# A nanobody loop against an Asgard exonuclease

The target was an exonuclease, or possibly one domain of it, from the Asgard group of archaea. Its binding site centred on a beta strand with backbone available for hydrogen bonding, flanked by short loops and two helices, one bearing an acidic patch.

Target sequence: MPTLSESLKNIYVVLHNVHSASKTVETAQVVYGLGFSNFVVSKAEGSAAQAGVPDANRLAMKMKQNFMVLPDLKDVLEVLNIERPLLITSPVLTKERLDLNQLFERTKSEERIAIILSGSNSSFSRKEMDLGECRSLEARVDIGPAGTAAIILYALSMKE

The starting binder was a nanobody of 123 residues: QVQLVESGGGLAKPGGSLRLSCVATGTISRLLNPGWYRQAPGKDRELVAEITEDGSTKYADSVKGRFTISRDDAKNAVYLQMSDLKSEDTAVYYCNIDMEFDHHGRDGELYYWGQGTRVTVSS

Predicted structure:
């Protein structure tokens, strides 16, 4: 399993408002599989809560990585002291694209960086979007949380 | 903000002793099953010791009788007393915390690793 530089150890991938066990496990697999240490689930419901979260926890234990489960997005921001949350929204809803060079420069500080992905087809609420910076990938449509994590994390890993 | 602070590593001679500490800071309700792991160069991370909420302990065979894990729930801390150190104990030692916390009246759960502290036993 690849080992990331110390500057990328501050990245936390947050899967928020997820109802699907498969989305939960697949996103965890992407995060840990690309050598990133920190996966967080907030507001898990349905099969995500009942099966996805336990399965993601077992994967974290097997791969000896970090896993957190919190009730809501605000709890994540407070527990981790996230000042500039980055919400990855649908390219249809948000025109401002994620600047991967700028994000990589942020990783060089001691700041914990939360990359927040929606586990719901309805995306984030307006109240949630007001919590941080909304950015989208250069894609025609929303490609889901695992795909989004894969693109962002792979790009960051290539820059170090 | 939640942090794990490890300390107590360093250089020791064979037969010596070290005491590792891991303190979880931030909003914490209780530790569940904390433990210590180690990773020698070129090897996978392996369990050294763990201690359950009810005080039950488990040790790797290679450290039984030489190492003692303990916990201080008032301080949210886990300790590893290492005695009769051997060269094969040389590794980076990681604290692992499985814990539960209350955040605004709603419970959260965290499975989290420390940064590691190096222990070197030179012969």
């Amino acid at each position: 399993m690849p080992t990331l530089s110390e500057s990328l150890k501050n990245i936390y991938v947050v899967l928020h408002n997820v109802h699907s066990a498969s989305k939960t496990v697949e996103t965890a697999q992407v995060v840990y599989g690309l050598g990133f240490s920190n996966f967080v689930v907030s507001k898990a419901e349905g099969s995500a809560a009942q099966a996805g979260v336990p399965d993601a926890n077992r994967l974290a234990m097997k791969m000896k990585q970090n896993f957190m489960v919190l009730p809501d997005l605000k709890d994540v921001l407070e527990v981790l002291n996230i000042e500039r949350p980055l919400l990855i929204t649908s390219p249809v809803l948000t025109k401002e694209r994620l600047d991967l060079n700028q994000l990589f420069e942020r990783t060089k500080s001691e700041e914990r960086i939360a990359i927040i992905l929606s586990g719901s087809n309805s995306s984030f609420s307006r109240k949630e979007m007001d919590l941080g910076e909304c950015r989208s990938l250069e894609a025609r449509v929303d490609i889901g949380p695992a795909g989004t994590a894969a693109i962002i994390l792979y790009a960051l890993s290539m820059k170090e | 903000q939640v942090q794990l602070v490890e300390s107590g590593g360093g250089l020791a001679k064979p037969g010596g002793s070290l005491r590792l500490s891991c303190v979880a800071t931030g909003t914490i309700s209780r530790l569940l099953n904390p433990g210590w792991y180690r990773q020698a160069p070129g090897k996978d991370r392996e369990l050294v010791a763990e201690i359950t909420e009810d005080g039950s302990t488990k040790y790797a065979d290679s450290v039984k009788g030489r190492f003692t894990i303990s916990r201080d729930d008032a301080k949210n801390a886990v300790y590893l007393q290492m005695s009769d150190l051997k060269s094969e104990d040389t590794a980076v030692y990681y604290c692992n915390i499985d814990m539960e916390f209350d955040h605004h009246g709603r419970d959260g759960e965290l499975y989290y690793w420390g940064q590691g502290t190096r222990v070197t036993v030179s012969s």

All structures and binding effects here were predicted by a model, and experiments might show something different. Residues are numbered sequentially along each chain, not by an antibody scheme.

The nanobody made most of its contacts through its third variable loop, CDR3. Binder residues 109 to 112 ran alongside the target strand, N66 to L70, while binder residues 101 to 106 reached toward target D75, E78 and V79. Each trial altered the running best, which at first was the starting design.

## Along the target strand

Trial 1 made Y111L in the binder. The tyrosine had rested against target A60 and M61, with its backbone hydrogen-bonded to that of target F67. This variant was predicted to bind far more weakly than the running best. No reliable bound structure emerged, though a branched leucine may have fitted poorly where the flat ring had been.

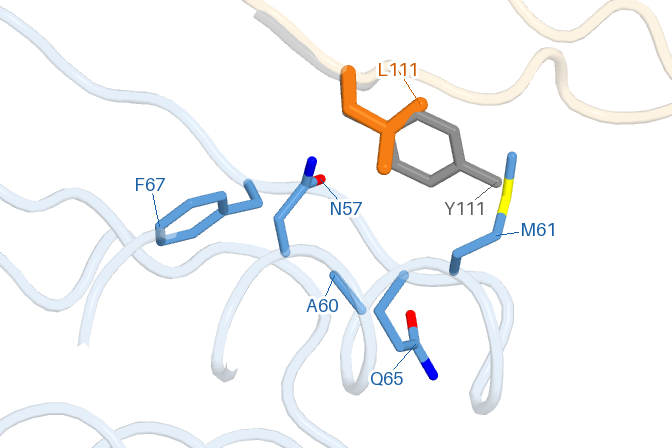
Y111L, with the old side chain in gray, the new one in orange and target residues including A60, M61 and F67 in blue. In every panel, a dashed line is a polar contact in that particular model; a bond that most other predictions lack is treated as absent in the text.

Trial 2, Y111H/Y112D, changed the same tyrosine and its neighbor, which had hydrogen-bonded to target Y12 and lain against N66 and M68. The pair likely made the nanobody a much looser binder. The model could not place it with confidence, and losing either large ring could have been responsible.

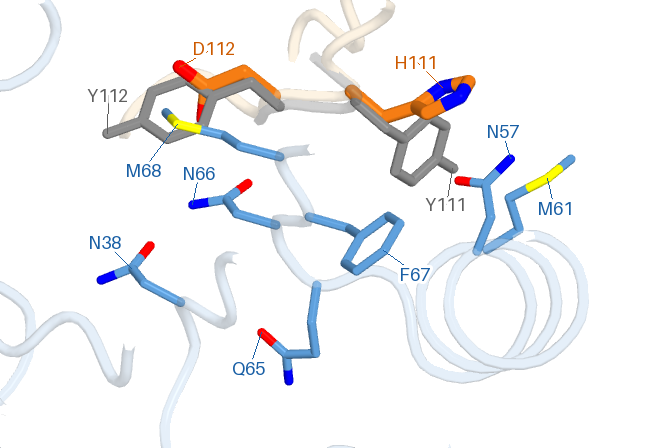
Y111H/Y112D laid onto the earlier design's pose, near target M61, N66, F67 and M68.

Trial 3 was E109R/Y112P. Besides replacing binder Y112 again, it changed E109, whose backbone paired with target V69. The computed result was a large loss in affinity, with no dependable pose. Proline lacks a backbone amide hydrogen and often disrupts strands, which made it a suspect, but its effect was not separated from the charge reversal.

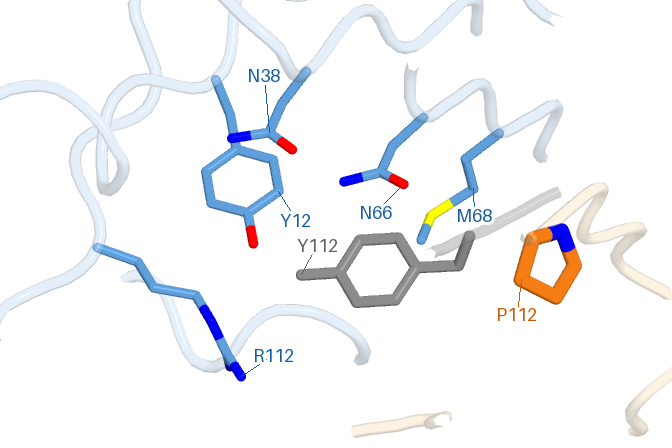
Y112P beside target Y12, N66 and M68.

## Around the acidic patch

Trial 4 combined F101M/R106G/G108H. Binder F101 had nestled against target L70 and V79, binder R106 had touched target P71 and formed a salt bridge with D75, and binder G108 had only grazed target V69 and L70. With these substitutions, binding was expected to fall sharply. No trustworthy complex was found. Lost packing, lost charge and altered loop flexibility were all possible causes.

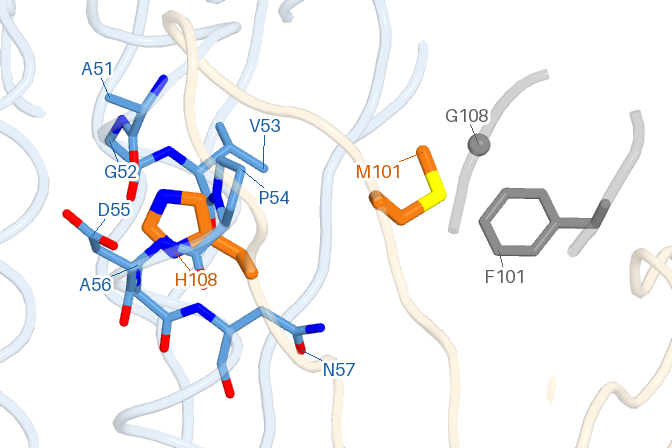
G108H and F101M laid onto the earlier design's pose, with target residues A51 through N57.

Trial 5 changed only the arginine facing target P71 and D75, through R106H. Here, predicted binding got much worse, and the pose was uncertain. Histidine is shorter than arginine and mostly uncharged at neutral pH, so it probably could not maintain the salt bridge.

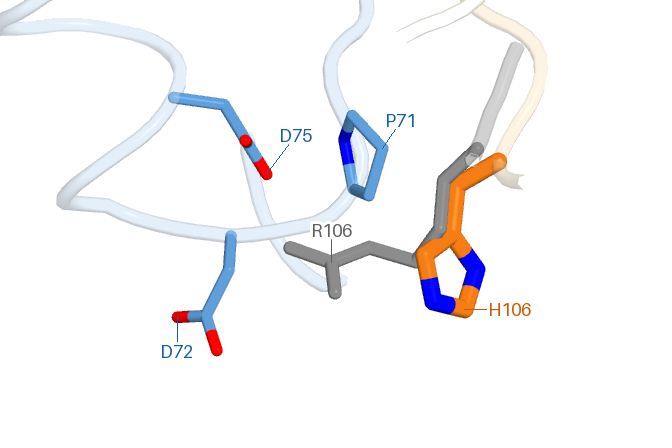
R106H near target P71, D72 and D75.

## Across both flanking helices

Trial 6 introduced H104R/Y111N/Y112K. Binder H104 had hydrogen-bonded to target E78, while the two tyrosines had covered target A60, M61, N66 and M68. Modelled engagement of the target strengthened, and this variant became the running best.

Binder R104 now formed a salt bridge with target E78. Binder N111 kept the backbone bond to target F67 and the contact with M61, and added a hydrogen bond to N57, whereas binder K112 only brushed target N66. Elsewhere, binder D98 gained a hydrogen bond to target N57, and binder N96 and F101 met target M61 and M68, respectively. Binder Q1 lost its packing against target N81, and binder V2 let go of target V79. The new polar contacts plausibly outweighed the losses, although no single substitution could be credited.

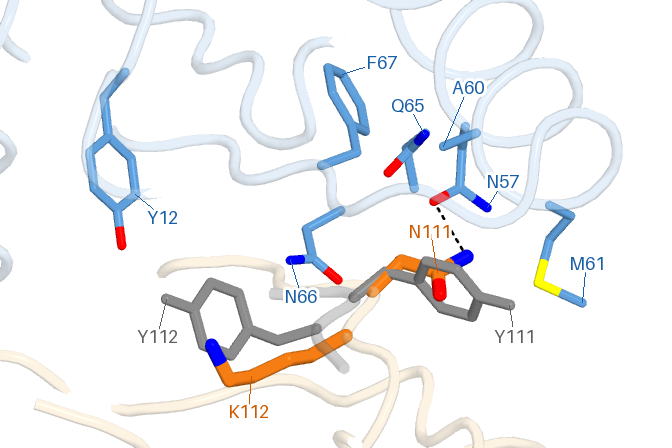
Y111N and Y112K with target N57, M61, N66 and F67.

Trial 7 made two conservative substitutions, D98E/R106K. The aspartate had bonded to target N57, and the arginine had lain against target P71 and D75, pairing with the latter's charge. This binder was predicted to bind more strongly than the running best, and both substitutions were carried forward. The new residues kept the same partners, so the contacts did not explain the gain.

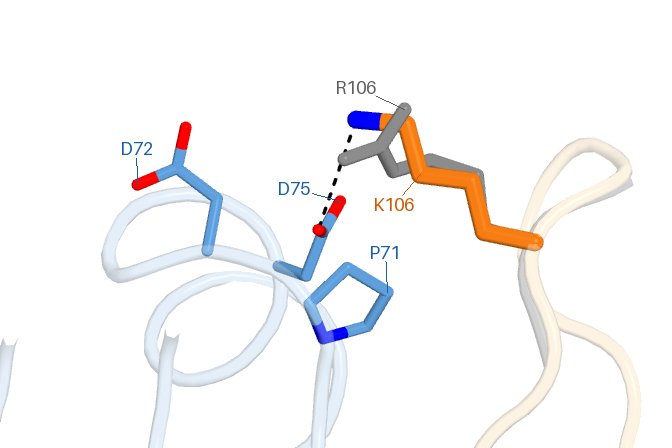
R106K beside target P71, D72 and D75.

## The hydrophobic patch and its polar surroundings

Trial 8, F101Y, added a hydroxyl to the binder ring that sat against target M68, L70 and V79. In the prediction, this made for a far looser binder with no well-defined pose. These greasy side chains probably offered the hydroxyl too little room or no good hydrogen-bond partner.

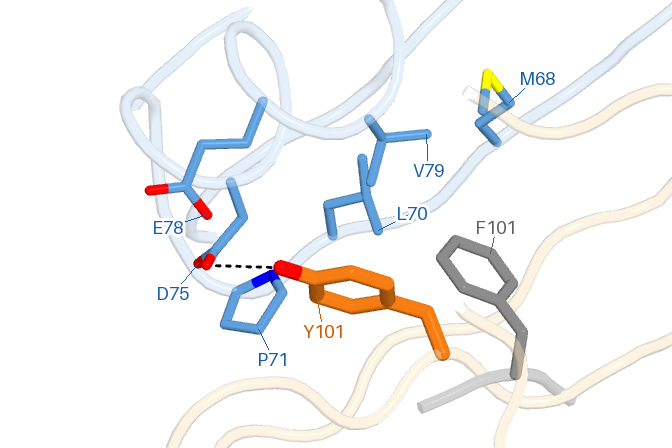
F101Y among target M68, L70, P71 and V79.

Trial 9, E98Q/N111Y, changed both binder side chains that hydrogen-bonded to target N57. The variant showed a large predicted loss in affinity and could not be docked reliably. Tyrosine had been accommodated at position 111 in the starting design, so either it suited the revised interface less well, or removing the charge at 98 was costly, or both.

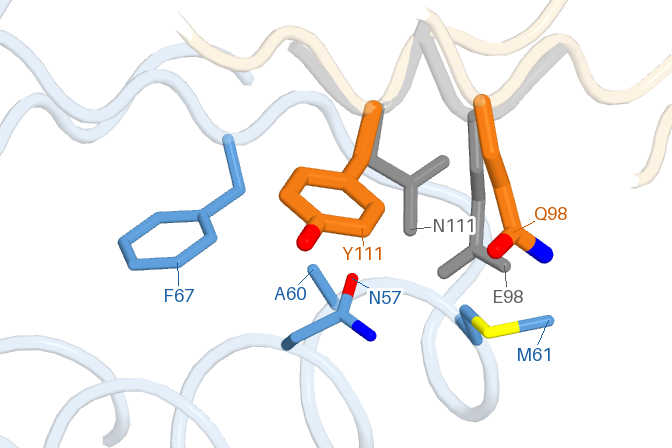
N111Y and E98Q with target N57, A60, M61 and F67.

Trial 10 was E98I/H103D/K106L. Binder E98 and K106 had held target N57 and D75, respectively, while binder H103 had leaned on target D75, E78 and V79 and hydrogen-bonded to E78. Binding was expected to drop steeply, and no convincing complex emerged. Adding an acid and removing a base beside the acidic patch probably hurt, though the isoleucine could also have contributed.

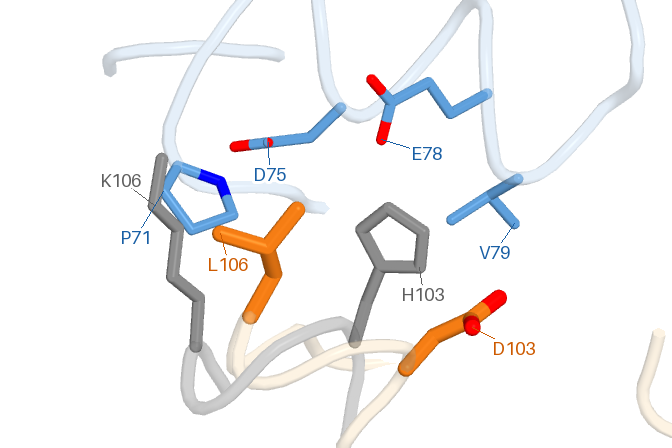
K106L and H103D near target P71, D75, E78 and V79.

Trial 11, E98G, removed just the binder glutamate that bonded to target N57. Computed binding got much worse. Glycine made no lasting contact, and binder N111 also lost its hold on target N57 and M61. This suggested that the acid at 98 supported a small network of interactions beyond its own hydrogen bond.

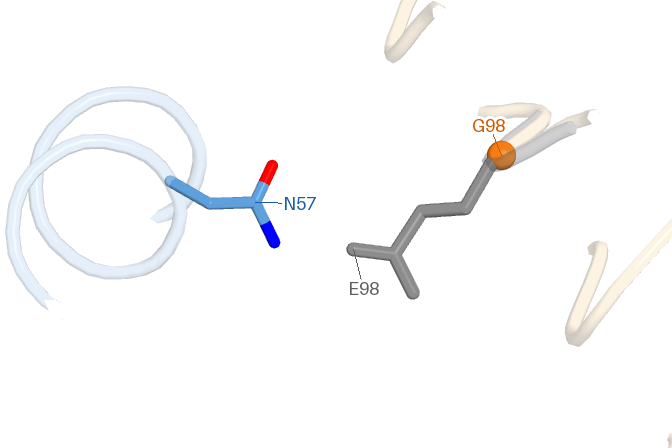
E98G next to target N57.

Trial 12, F101L/K106G/N111S, shrank three binder residues that had touched the target's hydrophobic patch, its P71 and D75, and its N57 and M61, respectively. Predicted engagement waned greatly. Leucine only skimmed target L70 and V79, glycine had no stable partner, and serine kept just the backbone bond to target F67. Binder H103 gained a hydrogen bond to target D75, apparently too little to offset the side-chain contacts given up.

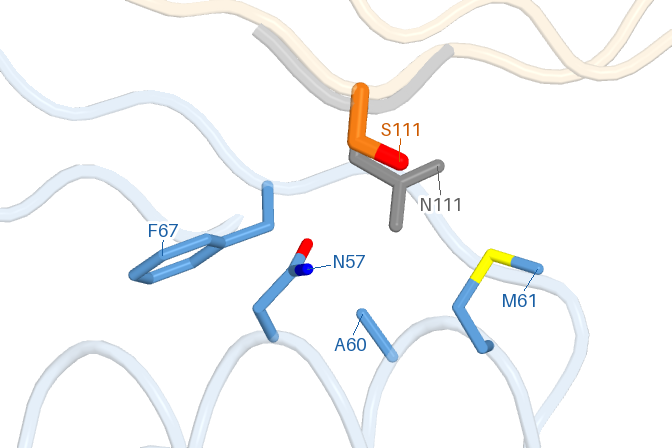
N111S with target N57, A60, M61 and F67.

Trial 13, F101H, returned to the binder ring facing target M68, L70 and V79. This variant was predicted to bind far more weakly than the running best, and its placement was unreliable. Together with F101Y, it suggested that a ring alone was not enough, and that the patch preferred phenylalanine's size and nonpolar character.

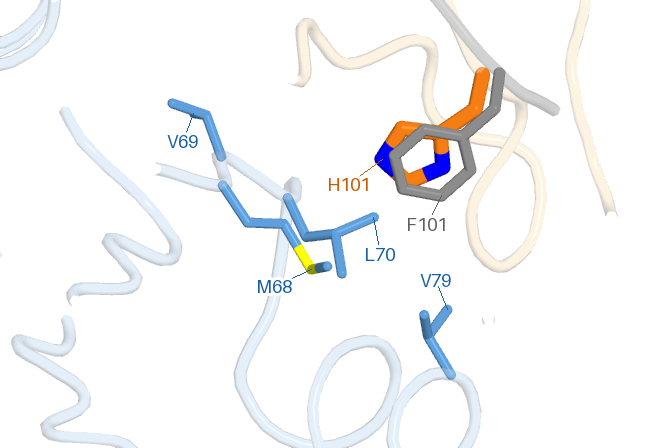
F101H laid onto the earlier design's pose, beside target M68, V69, L70 and V79.

## Where strand meets helix

Trial 14 combined F101I/E109D/N111Y. Binder E109 had touched target V69 as well as pairing with its backbone, while the other two positions had met the hydrophobic patch and target N57, M61 and F67. Binding was expected to decrease greatly. With no credible pose and three simultaneous substitutions, the cause remained unresolved.

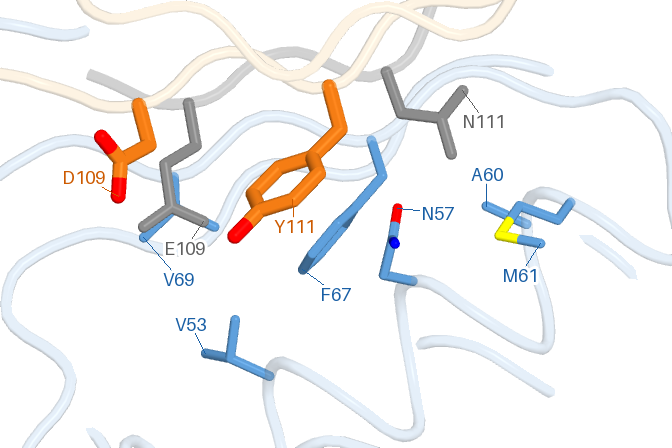
N111Y and E109D near target N57, M61, F67 and V69.

Trial 15 made E109F alone, replacing the binder glutamate beside target V69. Predicted binding got better, and the variant became the running best. Phenylalanine retained the backbone bond and spread its ring against target N57, F67 and V69, although binder N111 lost contact with target M61. A broad nonpolar ring probably suited this largely hydrophobic surface better than a carboxylate did.

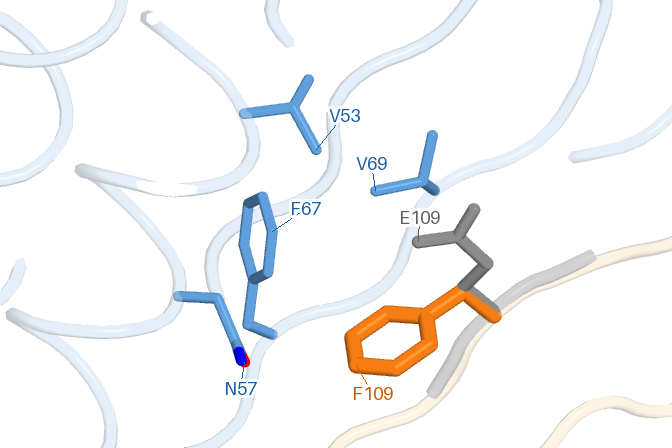
E109F with target V53, N57, F67 and V69.

Trial 16 was E98F/D107F/F109V. It replaced that new ring, the glutamate bonded to target N57, and binder D107, which had scarcely reached target P71. Modelled engagement fell off sharply. Binder F98 touched target N57 without a hydrogen bond, binder F107 remained marginal, and binder V109 kept only its backbone bond. Binder N111 regained target M61, but the two added rings apparently could not replace the lost hydrogen bond and packing.

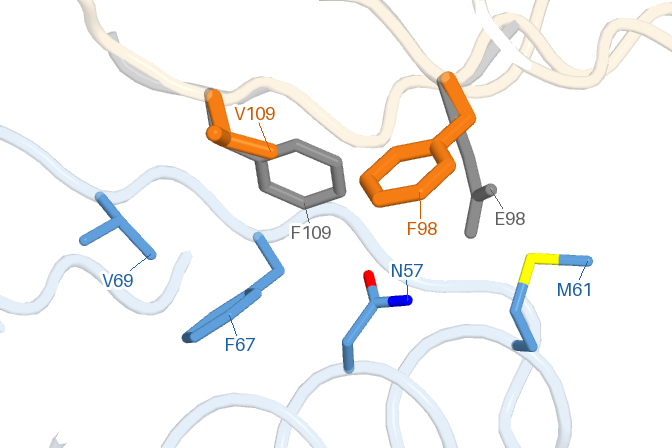
F109V and E98F beside target N57, M61, F67 and V69.

Trial 17, F109E/N111Y/K112Y, restored three starting residues. It removed the ring against target N57, F67 and V69, the asparagine bonded to target N57, and a lysine that lightly touched target N66. The prediction was a large loss in affinity, without a settled pose. Giving up the contacts at binder positions 109 and 111 was a plausible cause, though neither was isolated here.

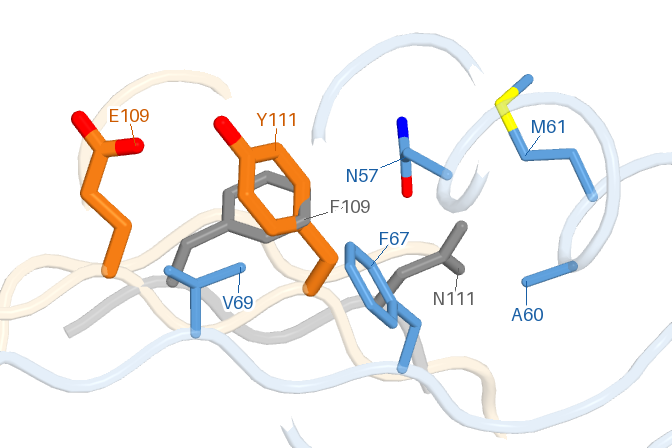
N111Y and F109E with target N57, A60, M61, F67 and V69.

## The whole interface

The overall best design came from trial 15 and carried D98E/H104R/R106K/E109F/Y111N/Y112K. It was predicted to bind far better than the starting nanobody, with a confidently modelled interface.

Final sequence: QVQLVESGGGLAKPGGSLRLSCVATGTISRLLNPGWYRQAPGKDRELVAEITEDGSTKYADSVKGRFTISRDDAKNAVYLQMSDLKSEDTAVYYCNIEMEFDHRGKDGFLNKWGQGTRVTVSS

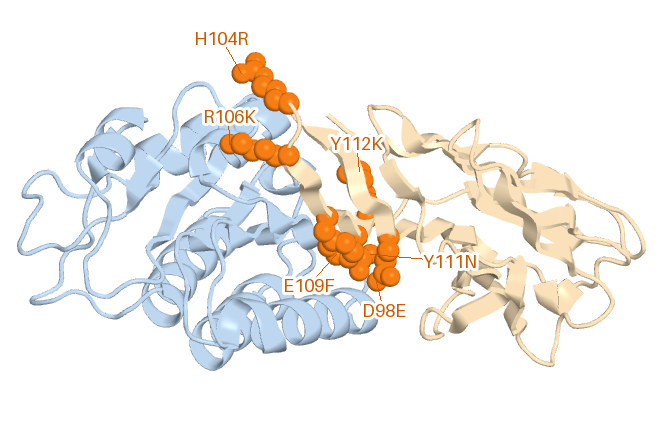
The final complex, with the target in pale blue, the binder in pale orange and side chains that differ from the start as orange spheres.

The predictions favored a CDR3 that paired its backbone with the target strand, joining binder positions 109 and 111 to target V69 and F67. Around that pairing, they favored phenylalanine at binder 101, against target M68, L70 and V79, and at binder 109, against target N57, F67 and V69. Binder L110 and framework W113 added further packing but were never varied.

The flanks called for polar chemistry. At target D75 and E78, the favored binder offered K106, R104 and the original H103. At target N57, it offered an acid at 98 and asparagine at 111, although R104, N111 and the exact choices of E98 and K106 were only ever introduced in combinations.

The clearest things to avoid, each computed as a single substitution, were a more polar ring at binder 101, histidine in place of the positive charge at 106, glycine at 98 and leucine at 111. Combined substitutions also cautioned, less directly, against an acid at 103, proline at 112 and small side chains where the loop needed to reach the target.